# Nanobody design against Staphylococcus RecT

A glutamate projects from a helix of RecT, a prophage-associated recombinational DNA repair protein from Staphylococcus, placing a negative charge among leucine and isoleucine side chains. The starting design, a 113-residue nanobody, was modelled against this surface. All structures and outcomes here were computed predictions, and none was tested experimentally.

Target sequence: MANANSFKEQVSKNEVQETNNEKPKGPRQQVSDLLERMAPEIQKALPSHMSAERMARIAMTAISSNPQLLECNPRSLIGALLQASQIGLEPNTALGQAYLIPYYNHKKKEFEAQLQLSYLGLIELATRTGQYKAIYAHEVYKEDEFYYEYGLHKNLVHKPVDDPNGEPVGYYAVYHLQNGGFDFAYWTKNKIELHAGNYSKAVQKGWNSPWKTDFNAMAKKTVLKDLLKYAPKSIEISQAVGSDSKVTEINKQGEIIDITEYGQEALEG

Starting nanobody: DVQLQASGGGSVQAGGSLRLSCVASQNLSDFKVVGWYRQVPGSQRERVALIYNGKEEYAGSVEGRFTISRDNAKNSIYLQMNNLKPEDSAVYYCRAQNDGAYWGQGTQVTVSS

The two are predicted to dock like this:
């Protein structure tokens, strides 16, 4: 069988290098060698409770679940893994809390790894704060009995039908605090679609993305992220909200840099 | 809407055992994820053990000493804690999750040396 190893990149002794493109090793060994060589930078960027050895195991697990990650720019893969480690979520495991997604960068003509948080990942981070009694989100269909009120006397009532027809008309997320406080956010499907188009180049261009393959899950995550923006949270939740759907790299100083193509300034109608 | 009631905490000497229980107010079989977390004052609440898709996950610090289980017929989640150490002293909280996530009130575990 032909060797389909796509991790053809030039790996140097002190850091990731380019140009002299000899590719002598298999992809798992290439990643393992990269992680060992970059261990000092990686250790500087890791949270104090995480070791470089554990990150290497997390990396191998993620690659086993999605070998296409071996085609990504290695520094972006390391950057995404470091972000997941700083948030304290293990990507691409059966727990389904986070995923590393390869994205093709057409300007650079290379794949880059992007960290995507799931709804379950946000729930895990909220659990760590110890302040929540319940967090949930739901789709709303036209047939459902549903109404909500914002303002001083907030209220949300949802009585879903069993087998709704058609597409959802909206989405909401709710939290209840241990102390009895609560809040919710409701977004119409149109607002979700506008958001997806404003913040995702893949959606703008019609390219493949989680918005194309699992819209309802991305919609519920979006509403939950909006709700949690002003809720009781930890530094990990703040980092998760800020890093979700970003592309990053580790630099030579062990810093994680946002290299997302349109970044925060790509908000153009 | 979903209530979780944790119990079984207490004081024990190092090397001892305790069994924590958590009773759900509705059918536990509806929950894909169940688990236990613990918290020491001043720290984040941390995962101790989870069950997801029949697979048990343990924090490294408790692996081999603690066992999580669920009994859907009794709507209960259990944590058997053996060979307890002073470092295991904390408030323990149960969690259940389907489309939403729900947490119980805690039960104090104190391990004296």
């Amino acid at each position: 069988m032909a060797n389909a190893n796509s991790f053809k990149e030039q790996v140097s002794k002190n850091e990731v290098q380019e140009t002299n493109n000899e590719k002598p090793k298999g992809p798992r060994q290439q990643v393992s060698d990269l992680l060992e060589r970059m261990a000092p930078e990686i250790q500087k960027a890791l949270p104090s409770h995480m070791s470089a050895e554990r990150m290497a195991r997390i990396a191998m697990t993620a690659i086993s679940s999605n070998p296409q990650l071996l085609e990504c720019n290695p520094r972006s893969l390391i950057g995404a893994l470091l972000q997941a480690s700083q948030i304290g979520l293990e990507p691409n495991t059966a727990l389904g809390q986070a995923y590393l997604i390869p994205y093709y960068n057409h300007k650079k003509k290379e794949f880059e790894a992007q960290l995507q948080l799931s709804y379950l990942g946000l729930i895990e981070l909220a659990t760590r704060t110890g302040q929540y009694k319940a967090i949930y989100a739901h789709e709303v269909y036209k047939e459902d009995e549903f109404y909500y009120e914002y303002g001083l006397h907030k209220n949300l009532v949802h009585k879903p039908v069993d087998d709704p027809n058609g597409e959802p008309v909206g989405y909401y997320a709710v939290y209840h605090l241990q102390n009895g406080g609560f809040d919710f956010a409701y977004w119409t499907k149109n607002k979700i679609e506008l958001h997806a188009g404003n913040y995702s180049k893949a959606v703008q261009k019609g390219w493949n993305s989680p918005w194309k393959t699992d819209f309802n899950a991305m919609a519920k995550k979006t509403v939950l992220k909006d709700l949690l923006k002003y809720a009781p949270k930890s530094i990990e939740i703040s980092q998760a909200v800020g890093s979700d759907s970003k592309v990053t790299e580790i630099n030579k100083q062990g810093e994680i840099i946002d290299i997302t193509e349109y970044g925060q300034e790509a908000l153009e109608g | 809407d979903v209530q979780l009631q944790a119990s079984g905490g207490g004081s024990v000497q190092a090397g001892g055992s305790l069994r924590l229980s958590c009773v759900a107010s509705q059918n536990l079989s509806d929950f894909k994820v169940v688990g236990w977390y613990r918290q020491v004052p001043g720290s984040q609440r941390e995962r101790v053990a989870l069950i997801y898709n029949g697979k048990e996950e343990y924090a490294g610090s408790v692996e081999g000493r603690f066992t999580i289980s669920r009994d859907n017929a009794k709507n209960s989640i259990y944590l058997q804690m053996n060979n307890l150490k002073p470092e295991d002293s904390a408030v323990y909280y149960c969690r259940a999750q389907n489309d939403g996530a729900y947490w119980g009130q805690g039960t104090q575990v104190t391990v004296s040396s």

Numbering runs sequentially along each chain, without an antibody scheme. Each trial changed the parent, meaning the best design so far, and its changes were carried forward only where stated.

At the start, the binder's R95 formed a salt bridge with that glutamate, target E124. The binder's A101 and W103 made backbone hydrogen bonds to target strand residues I135 and K133, while its CDR2 rested on target loop residues A94 and L95.

## Trial 1: Y52Q/D99F/G100L

In silico, the Y52Q/D99F/G100L variant's affinity declined relative to the parent. In the parent, CDR2's Y52 had packed on target A94 and L95. In CDR3, D99 had made a backbone hydrogen bond to target Y119, and G100 had grazed target I135 and Y136. The variant could not be placed reliably, so crowding by the larger CDR3 side chains remained only a possibility.

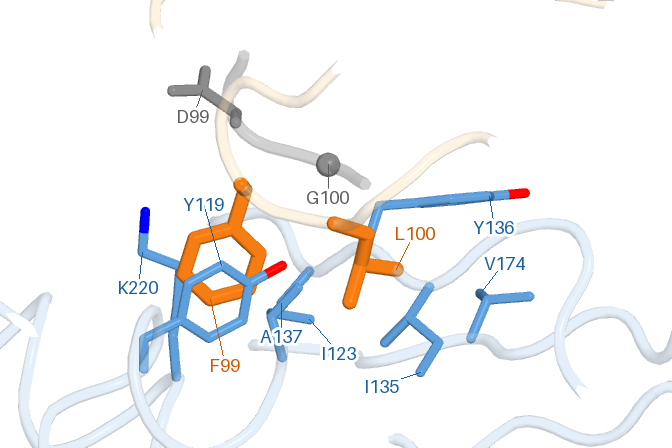
D99F and G100L overlaid on the parent's pose near target Y119, I135 and Y136, with old side chains gray, new ones orange and target residues blue. Throughout, dashed lines are the polar contacts of just the one model drawn; some don't hold up in repeat predictions, and the text doesn't count them.

## Trial 2: Y52R/R95E/Q97V

With Y52R/R95E/Q97V, binding was expected to stay about level with the parent. R52 kept the packing on target L95 but not A94, and V97 lost CDR3's light contact with target L120. Reversing the charge at binder position 95 broke the salt bridge to target E124, but framework R47 formed one instead, which may have compensated.

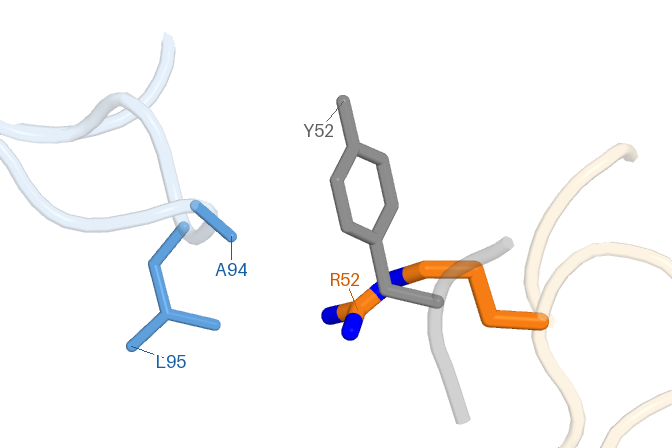
Y52R beside target A94 and L95.

## Trial 3: R95K/Q97D/A101K

Predicted binding under R95K/Q97D/A101K was impaired, and no dependable pose emerged. These CDR3 changes altered the salt bridge partner of target E124 and put charges at positions that had bordered target L120 and I135. Such greasy neighbours may suit charges poorly, though no change was tested alone.

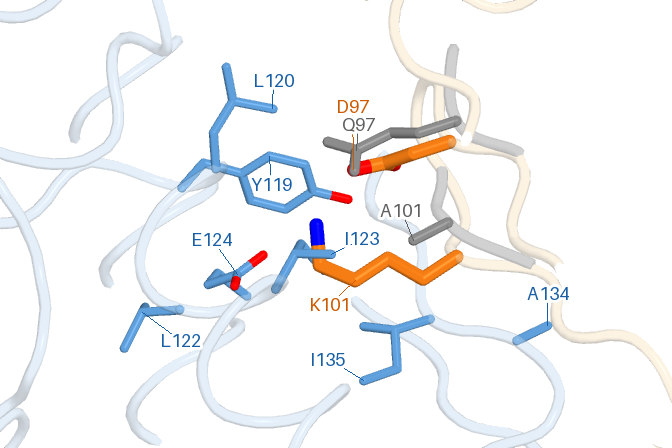
A101K and Q97D overlaid on the parent's pose near target L120, I123, E124 and I135.

## Trial 4: Y52V/E57Q/D99N

The Y52V/E57Q/D99N variant's computed affinity improved over the parent. V52 packed on target A94 and L95 as the tyrosine had, and CDR2 position 57 made no stable contact before or after. N99 traded the aspartate's backbone bond to target Y119 for hydrogen bonds to target H138 and the A137 backbone. An amide can donate to a backbone carbonyl where a carboxylate cannot, which plausibly contributed. This variant became the parent.

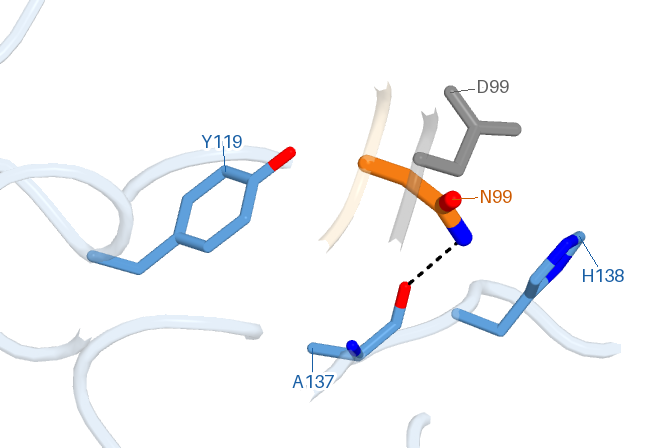
D99N beside target Y119, A137 and H138.

## Trial 5: V52E/N98S/A101I

Once V52E/N98S/A101I was included, binding was expected to increase greatly. E52 still packed on target A94 and added a hydrogen bond to its backbone, while S98, like the asparagine, only brushed target L120. I101 kept the backbone bond to target I135 and added packing on target I123 and E124, suggesting that it filled space the alanine had left open.

Elsewhere, binder Q97 gained a hydrogen bond to the backbone of target L95, and binder R45 lost its backbone bond with target R128. The gain could not be credited to one change, and all three were carried forward into the new parent.

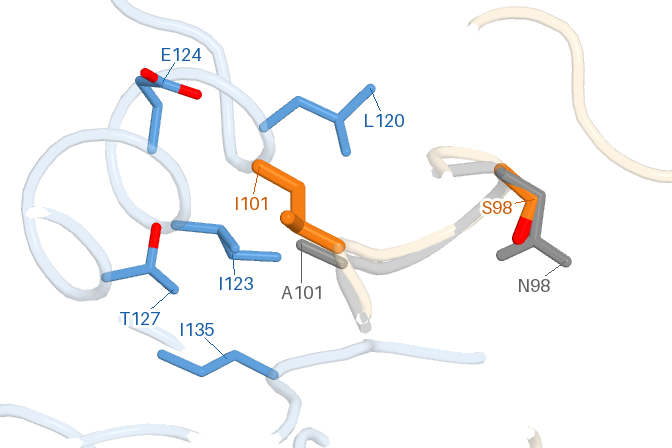
A101I and N98S near target L120, I123, E124 and I135.

## Trial 6: V33I/R95E/Y102F

Modelled binding under V33I/R95E/Y102F was severely impaired, and the pose became uncertain. CDR1's V33 had packed on target L95, and CDR3's Y102 on target A134 and Y136. R95E replaced the partner of target E124 with a like charge. It had been tolerated in trial 2, however, when R47 took over the salt bridge, so its cost may depend on context.

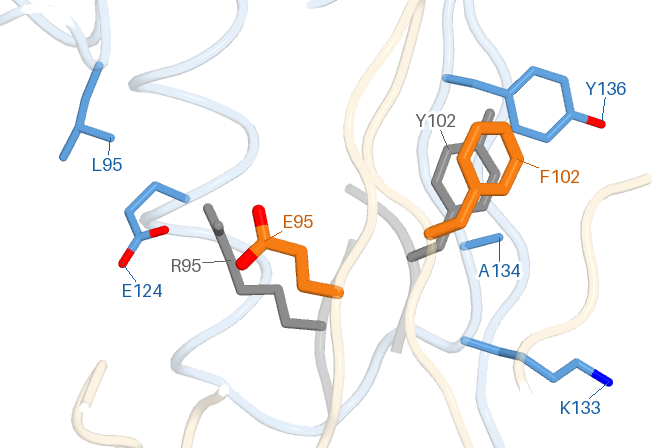
Y102F and R95E near target E124, A134 and Y136.

## Trial 7: V33I/N99T/I101A

In silico, the V33I/N99T/I101A variant's affinity fell far below the parent's, with no reliable placement. The changes enlarged the residue against target L95, removed the amide that bonded to target A137 and trimmed the side chain packed on target I123 and E124. Alanine at 101 had supported a pose in earlier parents, so that reversion alone was an incomplete explanation.

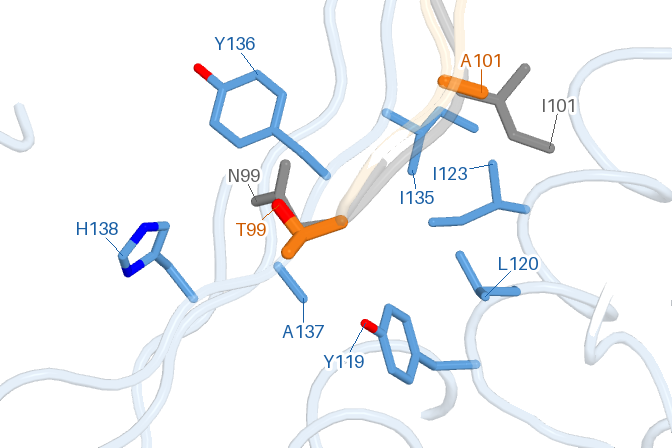
I101A and N99T near target I123, I135, A137 and H138.

## Trial 8: N53D/S98Y/N99L

With N53D/S98Y/N99L, binding was expected to decrease relative to the parent. D53 in CDR2 and Y98 in CDR3 lost faint contacts with target A94 and L120, respectively. L99 kept the main-chain bond with target A137 and packed on H138, but could not make the asparagine's side-chain hydrogen bond. The added packing apparently did not offset these losses.

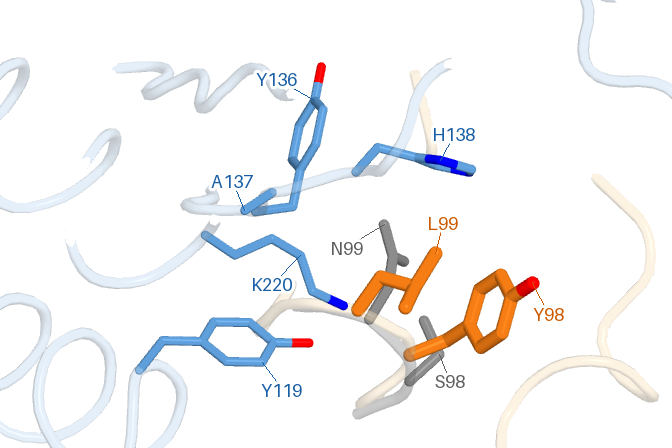
N99L and S98Y near target Y119, A137 and H138.

## Trial 9: N53F/N99A/Y102F

Predicted binding under N53F/N99A/Y102F was greatly impaired. F53 turned a light contact with target A94 into packing, and F102 packed on target A134 and Y136 as the tyrosine had. A99 lost both hydrogen bonds to target A137 and merely skimmed the surface, making it the likeliest cause.

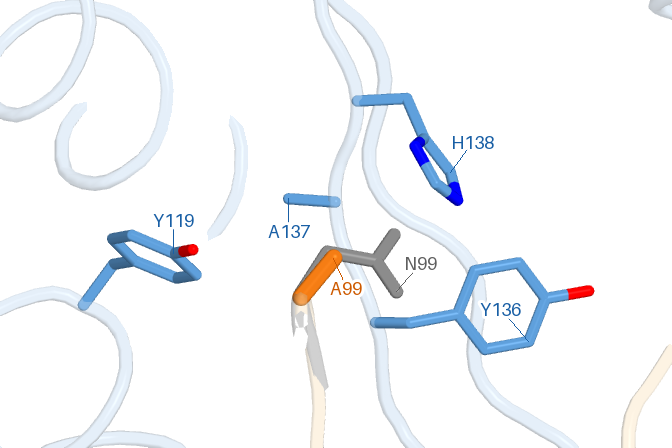
N99A beside target Y119, Y136, A137 and H138.

## Trial 10: L50Q/N53K/G100N

The L50Q/N53K/G100N variant's computed affinity declined steeply, and its pose was unresolved. In CDR2, a polar residue replaced the leucine packed on target L95, and a charge appeared beside target A94. G100 had lain close to target L120, I123, I135 and Y136, where a side chain may not have fitted.

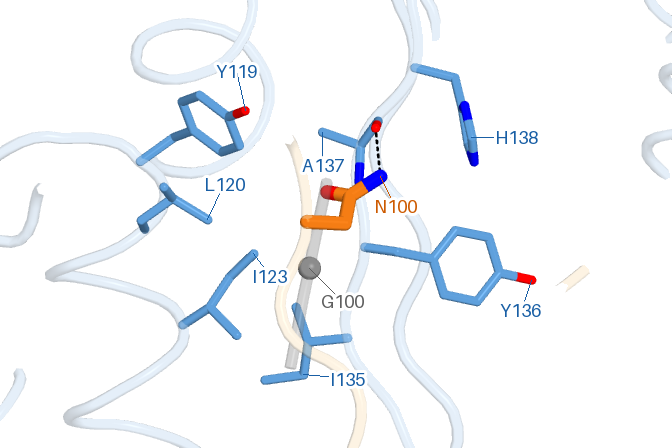
G100N among target L120, I123, I135 and Y136.

## Trial 11: L50F/S98V/Y102W

With L50F/S98V/Y102W, binding was expected to remain roughly on par with the parent. F50 gave up the packing on target L95 and only grazed target R54, while V98 brushed target L120 as the serine had. W102 retained the packing on target A134 and Y136, suggesting room for a larger ring there.

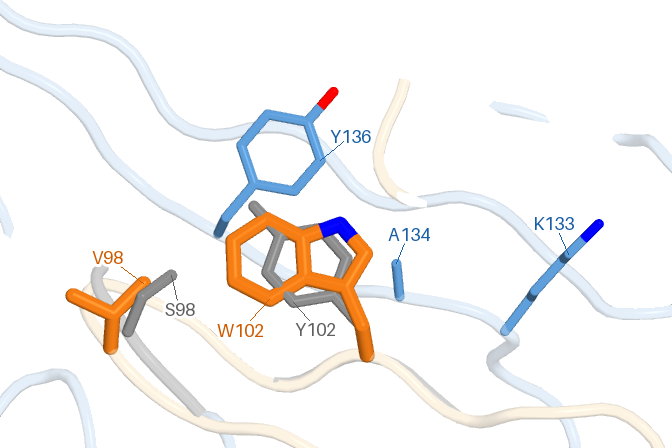
Y102W and S98V, with target K133, A134 and Y136.

## Trial 12: L50V/N53D/G100A

Modelled binding under L50V/N53D/G100A was severely impaired, leaving no trustworthy pose. The changes shortened the side chain on target L95, put an acid near target A94 and added a methyl group near the target's I135 and Y136. Since poses had survived both N53D and the loss of L50's packing, suspicion fell mainly on replacing the glycine.

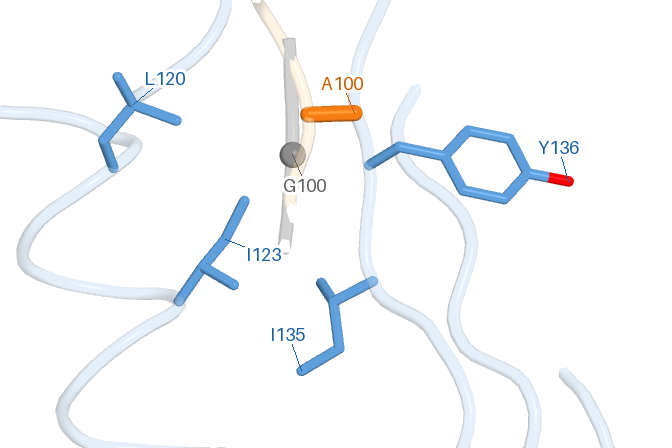
G100A among target L120, I123, I135 and Y136.

## Trial 13: R95Y/S98R/N99D

In silico, the R95Y/S98R/N99D variant's affinity dropped far below the parent's. Y95 barely reached target E124, so the salt bridge was gone, and R98 still only brushed target L120. D99 kept the main-chain bond with target A137 but lost the side-chain one. Its packing and hydrogen bond with target H138, and binder Q97's new packing on target L120, apparently did not compensate.

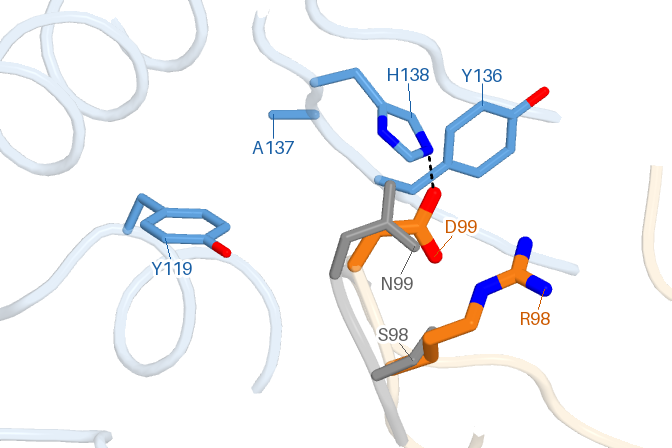
N99D and S98R near target Y119, A137 and H138.

## Trial 14: L50R/E52K/I101L

Once L50R/E52K/I101L was included, binding was expected to decrease sharply, and the binder could not be positioned with confidence. R50 put a charge against hydrophobic target L95, and K52 removed the carboxylate that had bonded to the target's A94 backbone. L101 reshaped the side chain on target I123 and E124, but its effect could not be separated from theirs.

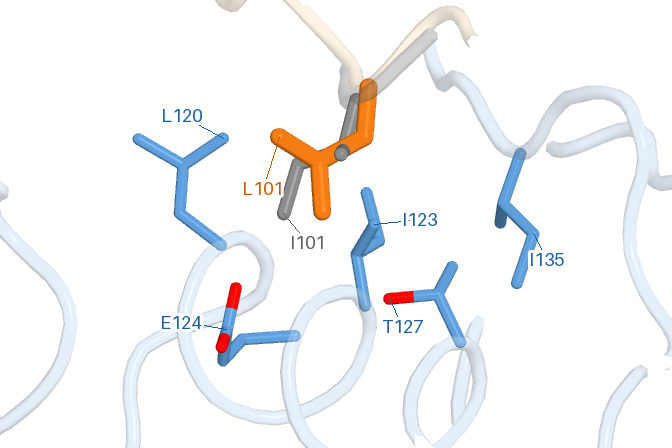
I101L near target I123, E124, T127 and I135.

## Trial 15: E52W/N53D/I101P

Predicted binding under E52W/N53D/I101P was greatly impaired, again without a dependable pose. Beside target A94, a bulky ring replaced the hydrogen-bonding glutamate and its neighbour became acidic. Proline lacks a backbone NH, so P101 may have disrupted the pairing with target I135.

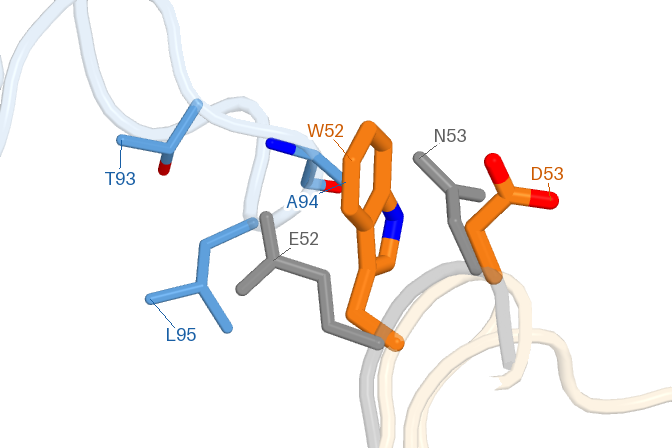
E52W and N53D overlaid on the parent's pose beside target T93, A94 and L95.

## Trial 16: Q97F/G100I/Y102W

The Q97F/G100I/Y102W variant's computed affinity declined steeply, and no reliable pose was found. F97 lacked the amide that had bonded to the backbone of target L95, and I100 added bulk beside target I135 and Y136. W102 had fitted in trial 11, which made the other two changes likelier causes.

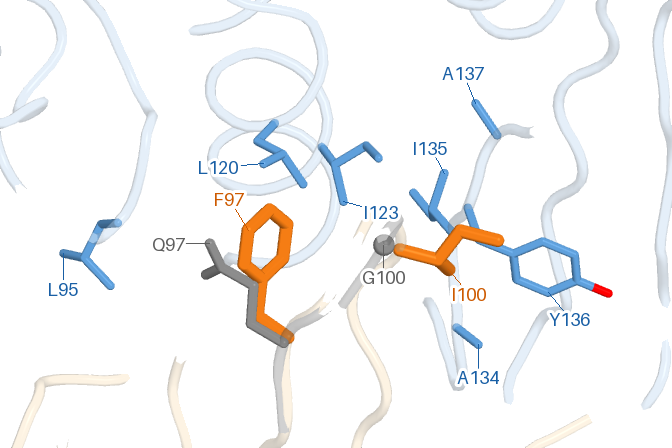
Q97F and G100I overlaid on the parent's pose near target L95, L120, I135 and Y136.

## The best design and what the target favors

The trial 5 variant was best overall, carrying Y52E/E57Q/N98S/D99N/A101I relative to the start. Its predicted binding was far better than the starting design's, with a moderately confident interface.

Final nanobody: DVQLQASGGGSVQAGGSLRLSCVASQNLSDFKVVGWYRQVPGSQRERVALIENGKEQYAGSVEGRFTISRDNAKNSIYLQMNNLKPEDSAVYYCRAQSNGIYWGQGTQVTVSS

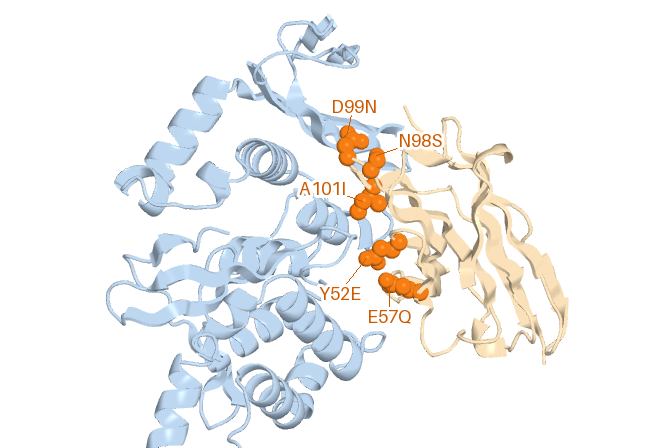
The final complex, with the target pale blue, the binder pale orange and side chains that differ from the start as orange spheres.

The predictions favored a binder that ran along the target strand, with backbone bonds from N99, I101 and W103 to target A137, I135 and K133. Along that stretch they favored an amide at 99, glycine at 100, isoleucine at 101 against target I123 and E124, and an aromatic ring at 102 over target A134 and Y136. They also favored an arginine paired with target E124, best supplied from binder position 95.

At the target's A94 and L95, the favored design combined hydrophobic packing from binder V33 and L50 with hydrogen bonds from binder E52 and Q97 to the loop's backbone. Binder Q44, R47 and Q57 added polar contacts with target E236, E90 and R54, respectively.

The predictions argued against any side chain at binder position 100, replacing N99 or I101, and losing the E124 salt bridge without a substitute. Because changes always came in threes, these preferences remained inferences from combinations.